# Mutations in a nanobody designed against a cyanobacterial methyltransferase

The starting design is a 120-residue nanobody modelled against an S-adenosyl-L-methionine-dependent methyltransferase from Cyanophyceae. All structures and binding effects described here are computed predictions, however plausible, and none has been measured.

Target: MIRSPEQFVYYSAYLMAAIRAQETERRDRLFSDPFAAQLAGKEAMALLDKQVTSQDKDFVAIRTRMFDDLVLKHAPAIKQVVILASGMDTRAFRLSLPKDLQLYEIDYEEILDAKNAILAEVSPKCQRHAIAADLTKLWTPRLFAAGYDSHSPSIWLLEGLLMYLNETDAHTLLQTVSRMTAPGSQIGLDLVNRKAAIDNDPYRAYFRSGVDIPEVVLSDYGWTTKVFQPGDEGASFGRCKTPPPPRDNPDISRAFIVHATKES

Starting nanobody: QVQLQESGGGLVQPGGSLRLSCAASGSLDAFIFMGWYRQDPGKGRELVALIFVIGITNYAGSVKGRFTISRDNAKNTVYLEMSSLKPEDTAVYYCNAGRFSSLFGLEHFWGQGTQVTVSS

Folding the sequences together gives this model.
Amino acid sequence: MIRSPEQFVYYSAYLMAAIRAQETERRDRLFSDPFAAQLAGKEAMALLDKQVTSQDKDFVAIRTRMFDDLVLKHAPAIKQVVILASGMDTRAFRLSLPKDLQLYEIDYEEILDAKNAILAEVSPKCQRHAIAADLTKLWTPRLFAAGYDSHSPSIWLLEGLLMYLNETDAHTLLQTVSRMTAPGSQIGLDLVNRKAAIDNDPYRAYFRSGVDIPEVVLSDYGWTTKVFQPGDEGASFGRCKTPPPPRDNPDISRAFIVHATKES
Amino acid sequence: QVQLQESGGGLVQPGGSLRLSCAASGSLDAFIFMGWYRQDPGKGRELVALIFVIGITNYAGSVKGRFTISRDNAKNTVYLEMSSLKPEDTAVYYCNAGRFSSLFGLEHFWGQGTQVTVSS
């Protein structure tokens, strides 16, 4: 059976690493990822400028920085980090994290094994746990078995994930995360709006879901949100100087970057 | 604007061979993948074969071992070599290409289709 859209998602993890590698070489870089070039590999690095616009590279850089800042802000007090669909993420190796921090990466075995092999000689900055699982199946027992404590606050990253799930699976995942997070927990996630996800051809769109009002959707799962678009204050870093269009126009495709706090 | 032009369809007897071609208006490296879909009347399009920019290929189970997809970057062309053709391979074959759109969405492009008919 052919799985062409899924292989596109797999390739995109290497391409995201290529974007972080290119960001690292900038004088005005928003972050440094010294492992990204090795993870991307020569093919993704060679194709990057042919496949990705500078605007989308800037979006990835802004999103990476905002979620780095979220983790670094809360990690001294919160001792658990969970990264869903981690791909070629390197936060466990590059962020200045407490050595006793528990960091759980969840993805398919193939991509975790590829990352672990490339980084075999690099020590994580914290206690890293690589957990092979399919997020559309029953995955939470493996997280608990690795030591996750649902009674303690945690930091969650759902980066480049929800828009690739259909609406039912995206809501199921958010509900699952909500039910296993304690009050005071933090989540970083990104979304696209419905316009960005709508397509008249069932085989045309890669995005499978979108939301217009992340604040309302996430409040149903117990989260108080701060929602950004690239270009907003706190979501520009000098890389996106044009303010985003007003949020009340549903006919413009847009992305949201969200920081949220779990209520009691 | 991306344009895809198919050629090579036609009538062939069972067990025969055909080569489909798809010429793109620009460099194939702009696409994450290219491939072929086919469609029976009144049904949705069914994926037949894909080739990724990094060289990985995938085939529908019904065509694996009989069809081969390849690309020629110098000619901006993707080929489908079809052998051991069966009556159930009769369909309109569409060339497809996918690339990143804004915000890392996926944009598909389609050719007009070429008829392949396998009959005795």
């Amino acid at each position: 059976m052919i799985r062409s859209p899924e292989q596109f998602v797999y390739y995109s993890a290497y391409l995201m690493a290529a974007i972080r590698a290119q960001e690292t070489e900038r004088r005005d870089r928003l972050f440094s990822d010294p492992f990204a070039a090795q993870l991307a590999g020569k093919e993704a690095m060679a194709l990057l400028d042919k496949q990705v616009t500078s605007q989308d590279k800037d979006f990835v850089a802004i999103r990476t920085r905002m979620f780095d800042d979220l983790v670094l802000k809360h990690a001294p007090a919160i001792k658990q980090v969970v990264i869903l669909a981690s791909g070629m993420d390197t936060r466990a190796f590059r962020l200045s994290l407490p050595k006793d921090l528990q960091l759980y990466e969840i993805d398919y075995e193939e991509i975790l094994d590829a990352k672990n092999a490339i980084l075999a000689e690099v020590s994580p900055k914290c206690q890293r746990h690589a957990i092979a699982a399919d997020l559309t199946k029953l995955w939470t027992p493996r997280l608990f078995a690795a030591g996750y404590d649902s009674h303690s606050p945690s930091i969650w990253l759902l980066e480049g994930l929800l828009m690739y799930l259909n609406e039912t699976d995206a809501h199921t995942l958010l509900q699952t995360v909500s039910r296993m997070t304690a009050p005071g927990s933090q989540i970083g996630l990104d979304l696209v709006n419905r316009k960005a996800a709508i397509d008249n051809d069932p085989y045309r769109a890669y995005f499978r879901s979108g939301v217009d009002i992340p604040e309302v959707v996430l409040s149903d799962y117990g989260w108080t949100t701060k929602v950004f678009q690239p270009g907003d204050e706190g979501a520009s870093f000098g890389r996106c100087k044009t303010p985003p269009p007003p949020r009340d126009n549903p006919d413009i495709s847009r992305a949201f970057i969200v920081h949220a706090t779990k209520e009691s | 604007q991306v344009q895809l032009q198919e050629s090579g369809g036609g009538l062939v007897q069972p067990g025969g061979s055909l080569r489909l071609s798809c010429a793109a208006s620009g460099s194939l490296d702009a696409f994450i993948f290219m491939g072929w879909y086919r469609q029976d009347p009144g049904k949705g399009r069914e994926l037949v074969a894909l080739i990724f920019v990094i060289g990985i290929t995938n085939y529908a189970g019904s065509v694996k071992g009989r069809f081969t997809i390849s690309r020629d970057n110098a000619k901006n062309t993707v080929y489908l070599e079809m052998s051991s053709l069966k009556p159930e391979d009769t369909a309109v074959y569409y060339c497809n290409a996918g690339r990143f759109s804004s915000l890392f969405g996926l944009e598909h492009f389609w050719g007009q289709g070429t008829q392949v008919t396998v009959s005795s």

Numbering is sequential along each chain. The nanobody's CDR1 and CDR2 lie against target helices bearing Phe8, Tyr11, Leu47 and Gln51. CDR3 places Phe104 in a largely hydrophobic pocket lined by the target's Met16, Ile19, Val52 and Val60, while the framework meets the target loop around Tyr203. Each design mutates the template, meaning the best design so far, and is compared with it.

Design 1. Phe52Leu alters a CDR2 residue lying against target Ser4, Gln7 and Phe8, and Phe104Tyr alters the pocket residue. Predicted affinity decreases sharply, and the template stays. No reliable binding pose emerges. Losing an aromatic contact and forcing a hydroxyl into a hydrophobic pocket are both possible causes.

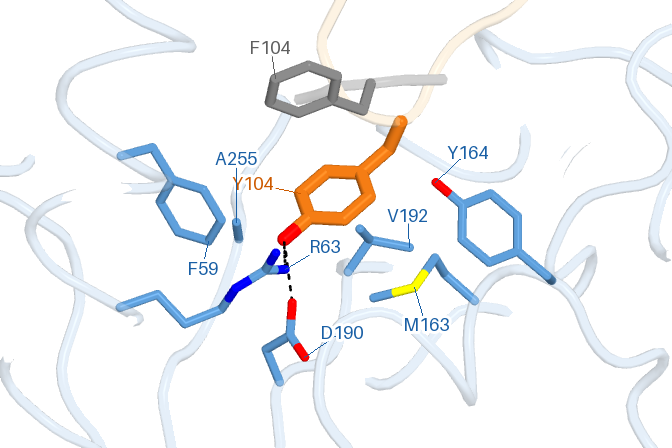
Phe104Tyr near target Phe59, Arg63 and Tyr164, with the old side chain gray, the new one orange and target residues blue. Dashes in these pictures mark polar contacts in a single prediction; the text goes by what most predictions agree on, which may be fewer bonds.

Design 2. Val53Ala trims a CDR2 side chain that touches target Tyr11 and Leu47. The modelled interaction gets stronger, and this design becomes the template. Ala53 keeps only the Leu47 contact, and the binder's His108 gains a hydrogen bond to target Asp201. A smaller residue may let the loop settle more comfortably against the helices.

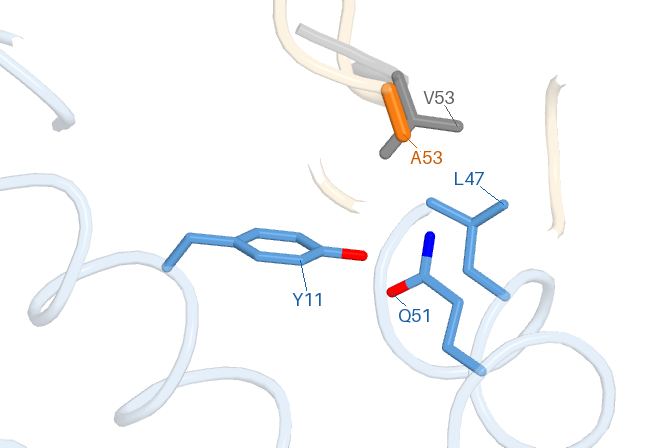
Val53Ala beside target Tyr11, Leu47 and Gln51.

Design 3. Ser102Phe enlarges a CDR3 residue that grazes target Asp56, while Phe104Leu replaces the ring in the pocket. Predicted affinity decreases, so neither is kept. Phe102 takes over the pocket, leaving Leu104 to brush target Ala196 and Phe207. The pocket evidently attracts an aromatic ring, but filling it from position 102 may strain the loop.

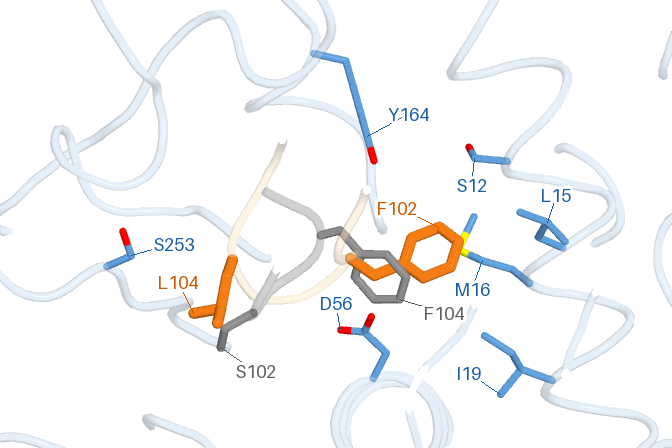
Ser102Phe and Phe104Leu near target Met16, Ile19 and Asp56, with the old binder overlaid on the new pose.

Design 4. Ile32Val shortens a CDR1 side chain resting on target Tyr11 and Gln51. Predicted affinity is essentially unchanged, and the template stays. Val32 contacts target Phe8 and Tyr11, suggesting that either branched residue suits this aromatic surface.

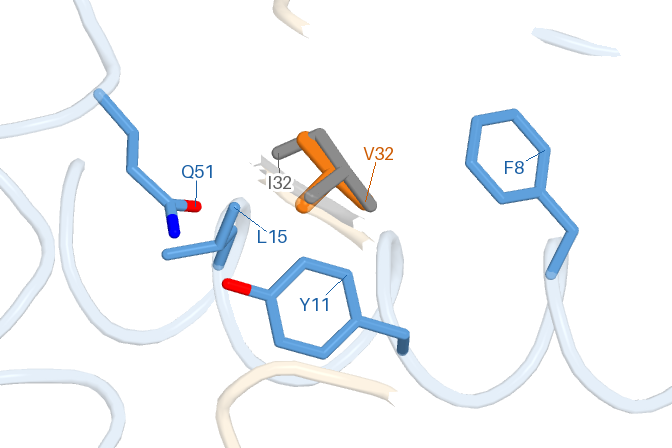
Ile32Val among target Phe8, Tyr11 and Gln51.

Design 5. Asn58Glu changes a CDR2 residue with no consistent target contact, and Ser102Gly removes the side chain near target Asp56. The modelled interaction gets stronger, and both are carried forward. Glu58 reaches target Pro5 and Gln7 and hydrogen-bonds to the backbone of Glu6, while Gly102 still only grazes Asp56. The longer side chain or a more pliable CDR3 could account for the gain.

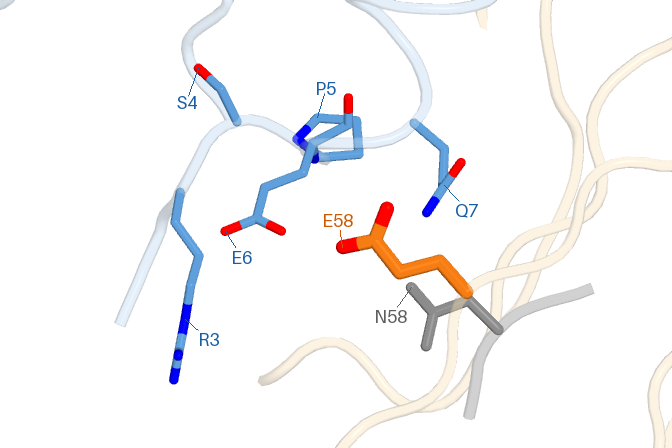
Asn58Glu alongside target Pro5, Glu6 and Gln7.

Design 6. Phe31Met, Leu50Tyr and Ile56Tyr replace residues that respectively bond through the backbone to target Gln51, touch Pro5 and touch Gln7. A large decrease in predicted affinity follows, and the template stays. The pose shifts, Met31 hardly reaches Gln51, and neither tyrosine finds a stable partner. The added rings may be too bulky for this edge of the site.

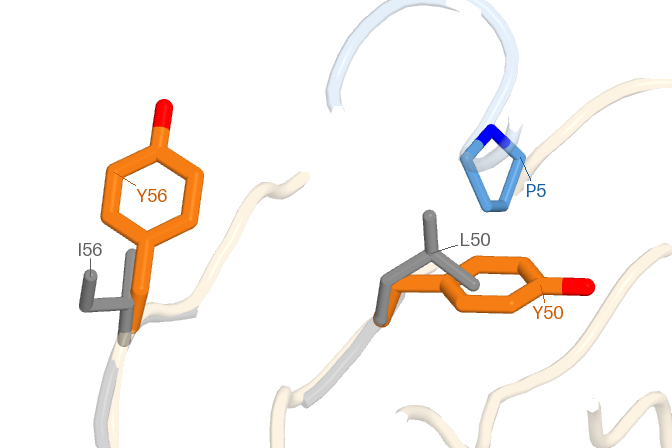
Leu50Tyr and Ile56Tyr near target Pro5, with the old binder overlaid on the new pose.

Design 7. Phe33Leu, Ile56Asp and Gly102Ala change residues that meet target Tyr206, Gln7 and, lightly, Asp56. The modelled interaction gets weaker, and all three are dropped. In a shifted pose, Leu33 moves to target Phe8 and Asp56 of the binder only skims Met1. Ala102 gains a backbone hydrogen bond to the target's Asp56, which apparently cannot offset the packing lost in CDR1 and CDR2.

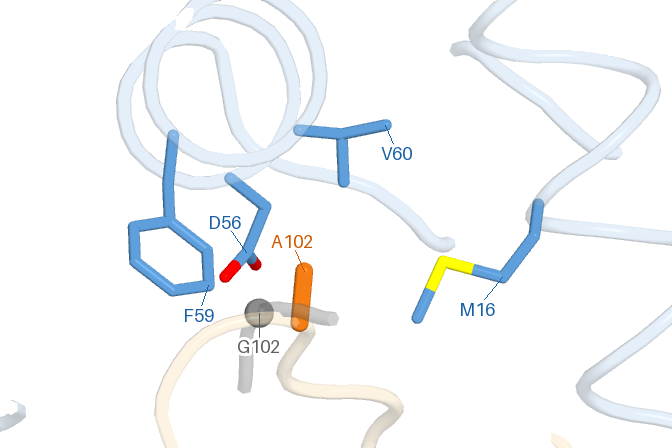
Gly102Ala near target Met16, Asp56 and Val60, with the old binder overlaid on the new pose.

Design 8. Ala53Gly removes the methyl group against target Leu47, Ile54Phe enlarges a residue on Tyr11 and Glu43, and Ser101Arg changes one without a regular contact. Predicted affinity increases, giving a new template. Phe54 spreads across target Tyr11, Tyr14, Glu43, Ala44 and Leu47, perhaps helped by room that Gly53 leaves. Arg101 lies loosely by Ala196 and Asp199. The broader packing is a likely contributor, though no mutation is isolated here.

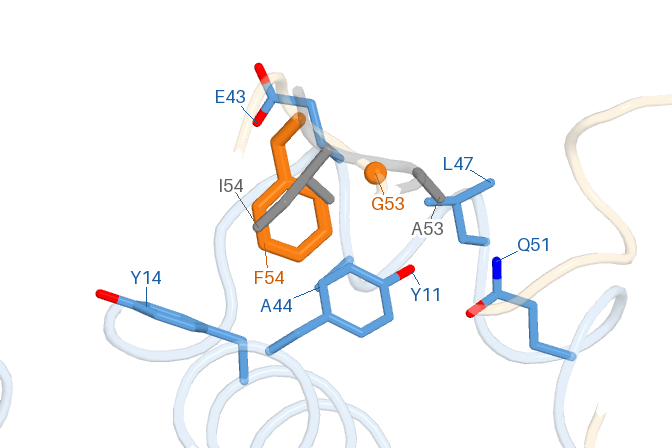
Ile54Phe and Ala53Gly against target Tyr11, Tyr14, Glu43 and Leu47.

Design 9. Phe33Asn replaces the ring on target Tyr206, Gly53Ala and Phe54Leu alter the pair facing Tyr11 and Leu47, and Ile56Arg changes a residue on Gln7 and Tyr11. The modelled interaction is about as strong as before, and the template stays. Leu54 does not reach target Tyr14, but Asn33 hydrogen-bonds to Tyr206, and Arg56 bonds to Gln7 and forms a salt bridge with Glu110. Polar gains may balance the reduced packing.

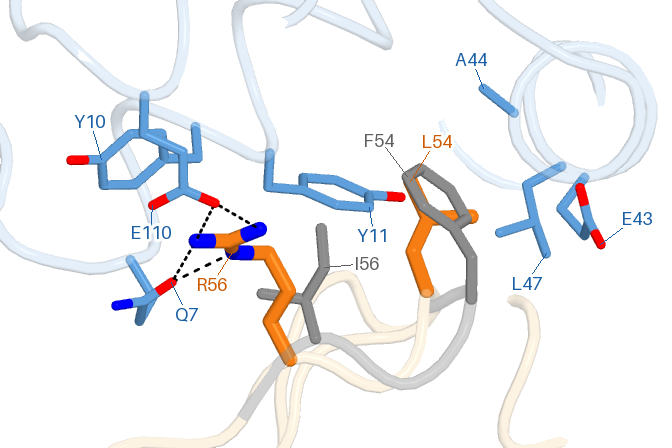
Phe54Leu and Ile56Arg near target Gln7, Tyr11, Leu47 and Glu110.

Design 10. Phe33Ile changes the residue on target Tyr206, while Gly102Pro, Leu103Tyr and Phe104Trp rework the CDR3 stretch touching Asp56, Ser253, Arg254 and the pocket. The modelled interaction gets much weaker, and none is kept. Pro102 moves into the pocket, Tyr103 turns toward target Phe59 and Arg63, and Trp104 ends up outside against Ser253 and Arg254. Ile33 scarcely meets Tyr206. Proline probably fills the pocket poorly compared with phenylalanine.

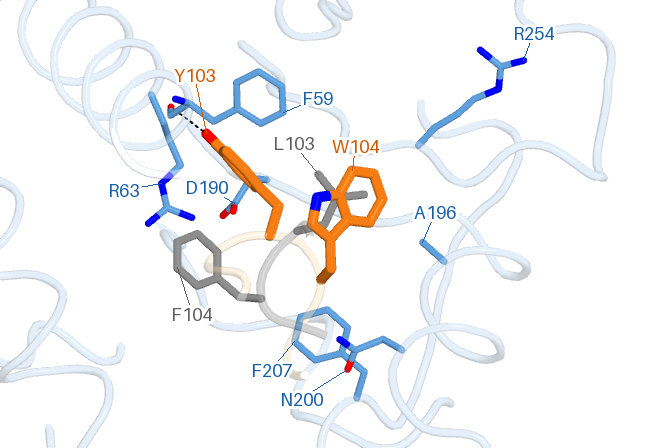
Leu103Tyr and Phe104Trp near target Phe59, Arg63, Asn200 and Arg254.

Design 11. Asp29Tyr replaces the salt-bridge partner of target Lys50, Ile32Tyr enlarges a residue on Phe8, Tyr11 and Gln51, and Phe33Ile changes the one on Tyr206. Predicted affinity decreases steeply, so the template stays. The model yields no dependable pose, leaving the lost charge pair and a crowded CDR1 as possible explanations.

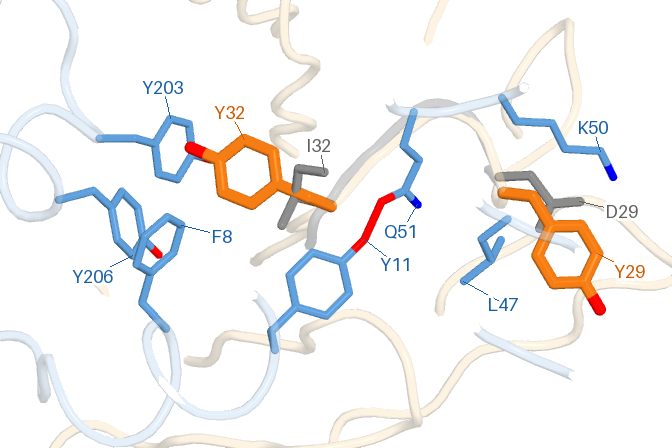
Asp29Tyr and Ile32Tyr near target Phe8, Tyr11, Lys50 and Gln51.

Design 12. Asp29Ala removes the carboxylate paired with target Lys50, and Phe104Tyr adds a hydroxyl to the pocket ring. The result is a far weaker modelled interaction, and both are discarded. Ala29 keeps its backbone bond to target Gln51 but cannot form the salt bridge. Tyr104 hydrogen-bonds to target Arg63 and loses the hydrophobic packing. Either loss could matter, although Phe104Tyr also features in design 1.

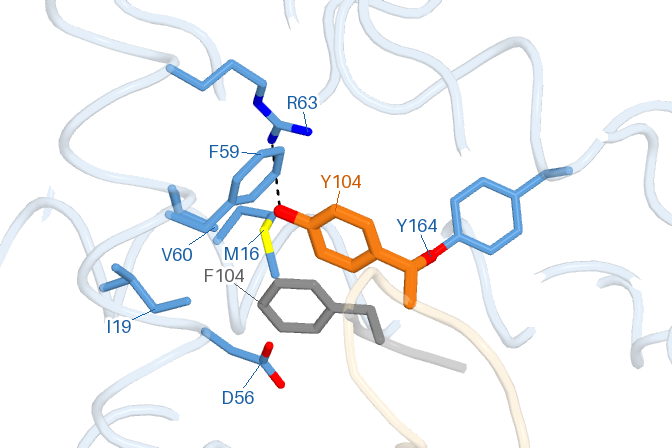
Phe104Tyr among target Met16, Ile19, Val60 and Arg63.

Design 13. Ile32Val returns at the target's Phe8 and Tyr11, together with three CDR3 mutations. Leu103Trp enlarges the residue on target Ser253 and Arg254, Glu107Arg reverses a charge with no lasting contact, and His108Gln changes a residue on Asp201 and Tyr206. Predicted affinity increases, and all four enter the template. Trp103 extends its packing to target Phe59, Pro230 and Ala255 and hydrogen-bonds to the Ser253 backbone. Gln108 bonds to the backbone of target Arg204, while Arg107 remains unengaged. Since Ile32Val was neutral alone, the gain probably comes from CDR3.

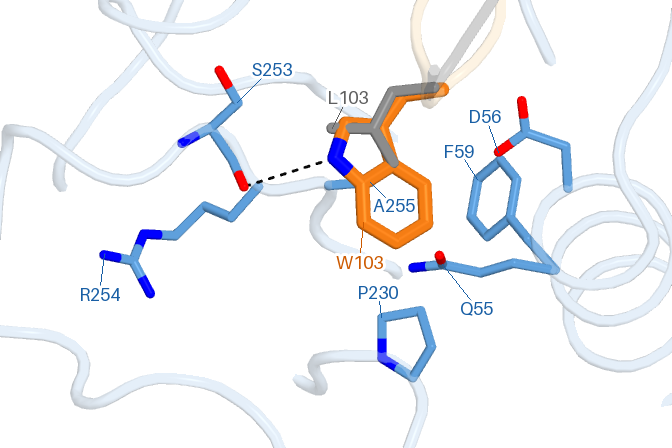
Leu103Trp near target Phe59, Pro230, Ser253 and Arg254.

Design 14. Arg101Gly removes a side chain that now forms a salt bridge with target Asp199. The modelled interaction gets weaker, so Arg101 stays. Gly101 only grazes target Asp56, and the binder's Glu58 also loses a salt bridge with Arg204. This single mutation suggests that arginine helps secure the nanobody against the target's loop.

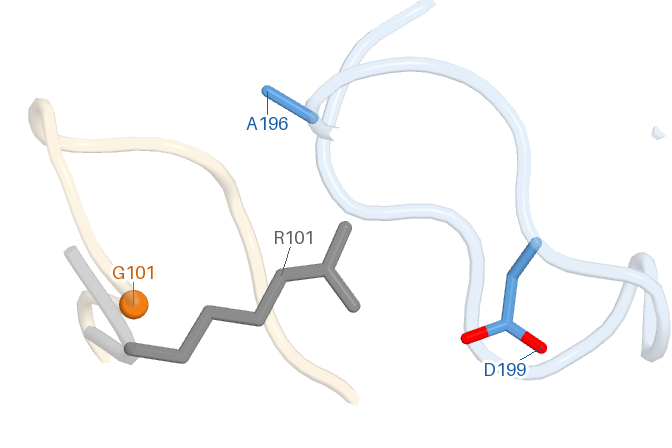
Arg101Gly beside target Ala196 and Asp199.

Design 15. Val32Trp enlarges the residue on target Phe8 and Tyr11, and Gly53Ser adds a side chain close to Tyr11 and Leu47. Predicted affinity decreases greatly, and the template stays. No trustworthy pose is found, possibly because there is too little room around Tyr11.

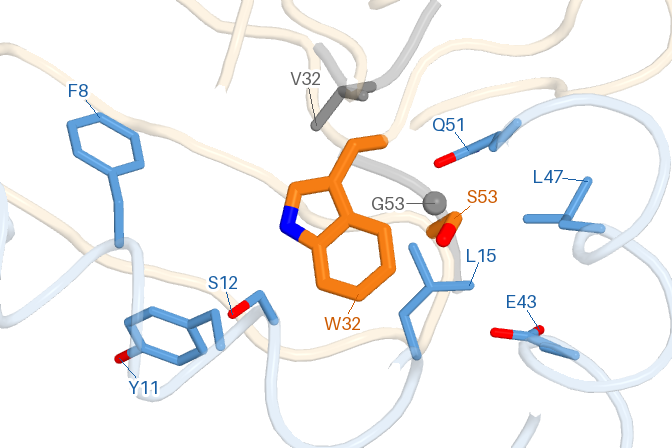
Val32Trp and Gly53Ser near target Phe8, Tyr11 and Leu47.

Design 13 is the best overall, with a confidently modelled interface and far higher predicted affinity than the starting design. It carries Ile32Val, Val53Gly, Ile54Phe, Asn58Glu, Ser101Arg, Ser102Gly, Leu103Trp, Glu107Arg and His108Gln.

Final nanobody: QVQLQESGGGLVQPGGSLRLSCAASGSLDAFVFMGWYRQDPGKGRELVALIFGFGITEYAGSVKGRFTISRDNAKNTVYLEMSSLKPEDTAVYYCNAGRFRGWFGLRQFWGQGTQVTVSS

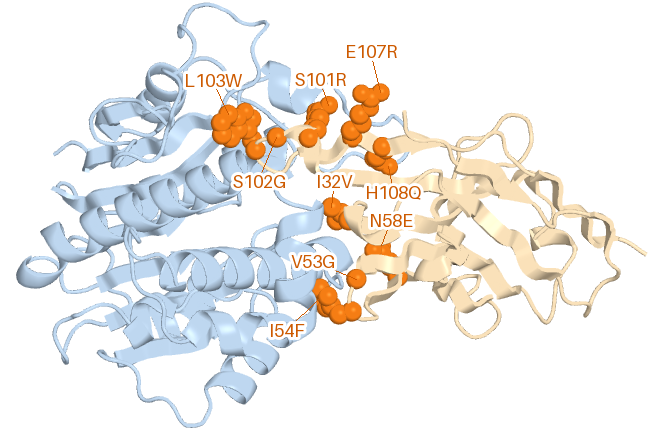
The final complex, with the target pale blue, the binder pale orange and side chains that differ from the start shown as orange spheres.

The predictions favor a binder with an aromatic core: Phe104 in the Met16/Ile19/Val60 pocket, Trp103 between target Phe59 and Arg254, and Phe54 across the Tyr11 and Leu47 helices. Phe52, Phe100 and Leu106 cover target Phe8. Around this core they favor charge pairs, joining binder Asp29, Glu58 and Arg101 to target Lys50, Arg204 and Asp199, with Gln108 and framework Trp110 hydrogen-bonding to the same loop as the last two. Position 32 suits valine or isoleucine, position 53 glycine or alanine, and position 102 a small residue such as glycine.

The predictions argue against removing Arg101. Replacing Phe104 or Asp29, or placing large rings at positions 32, 50 or 56, also appears best avoided, although these changes were tested only alongside other mutations.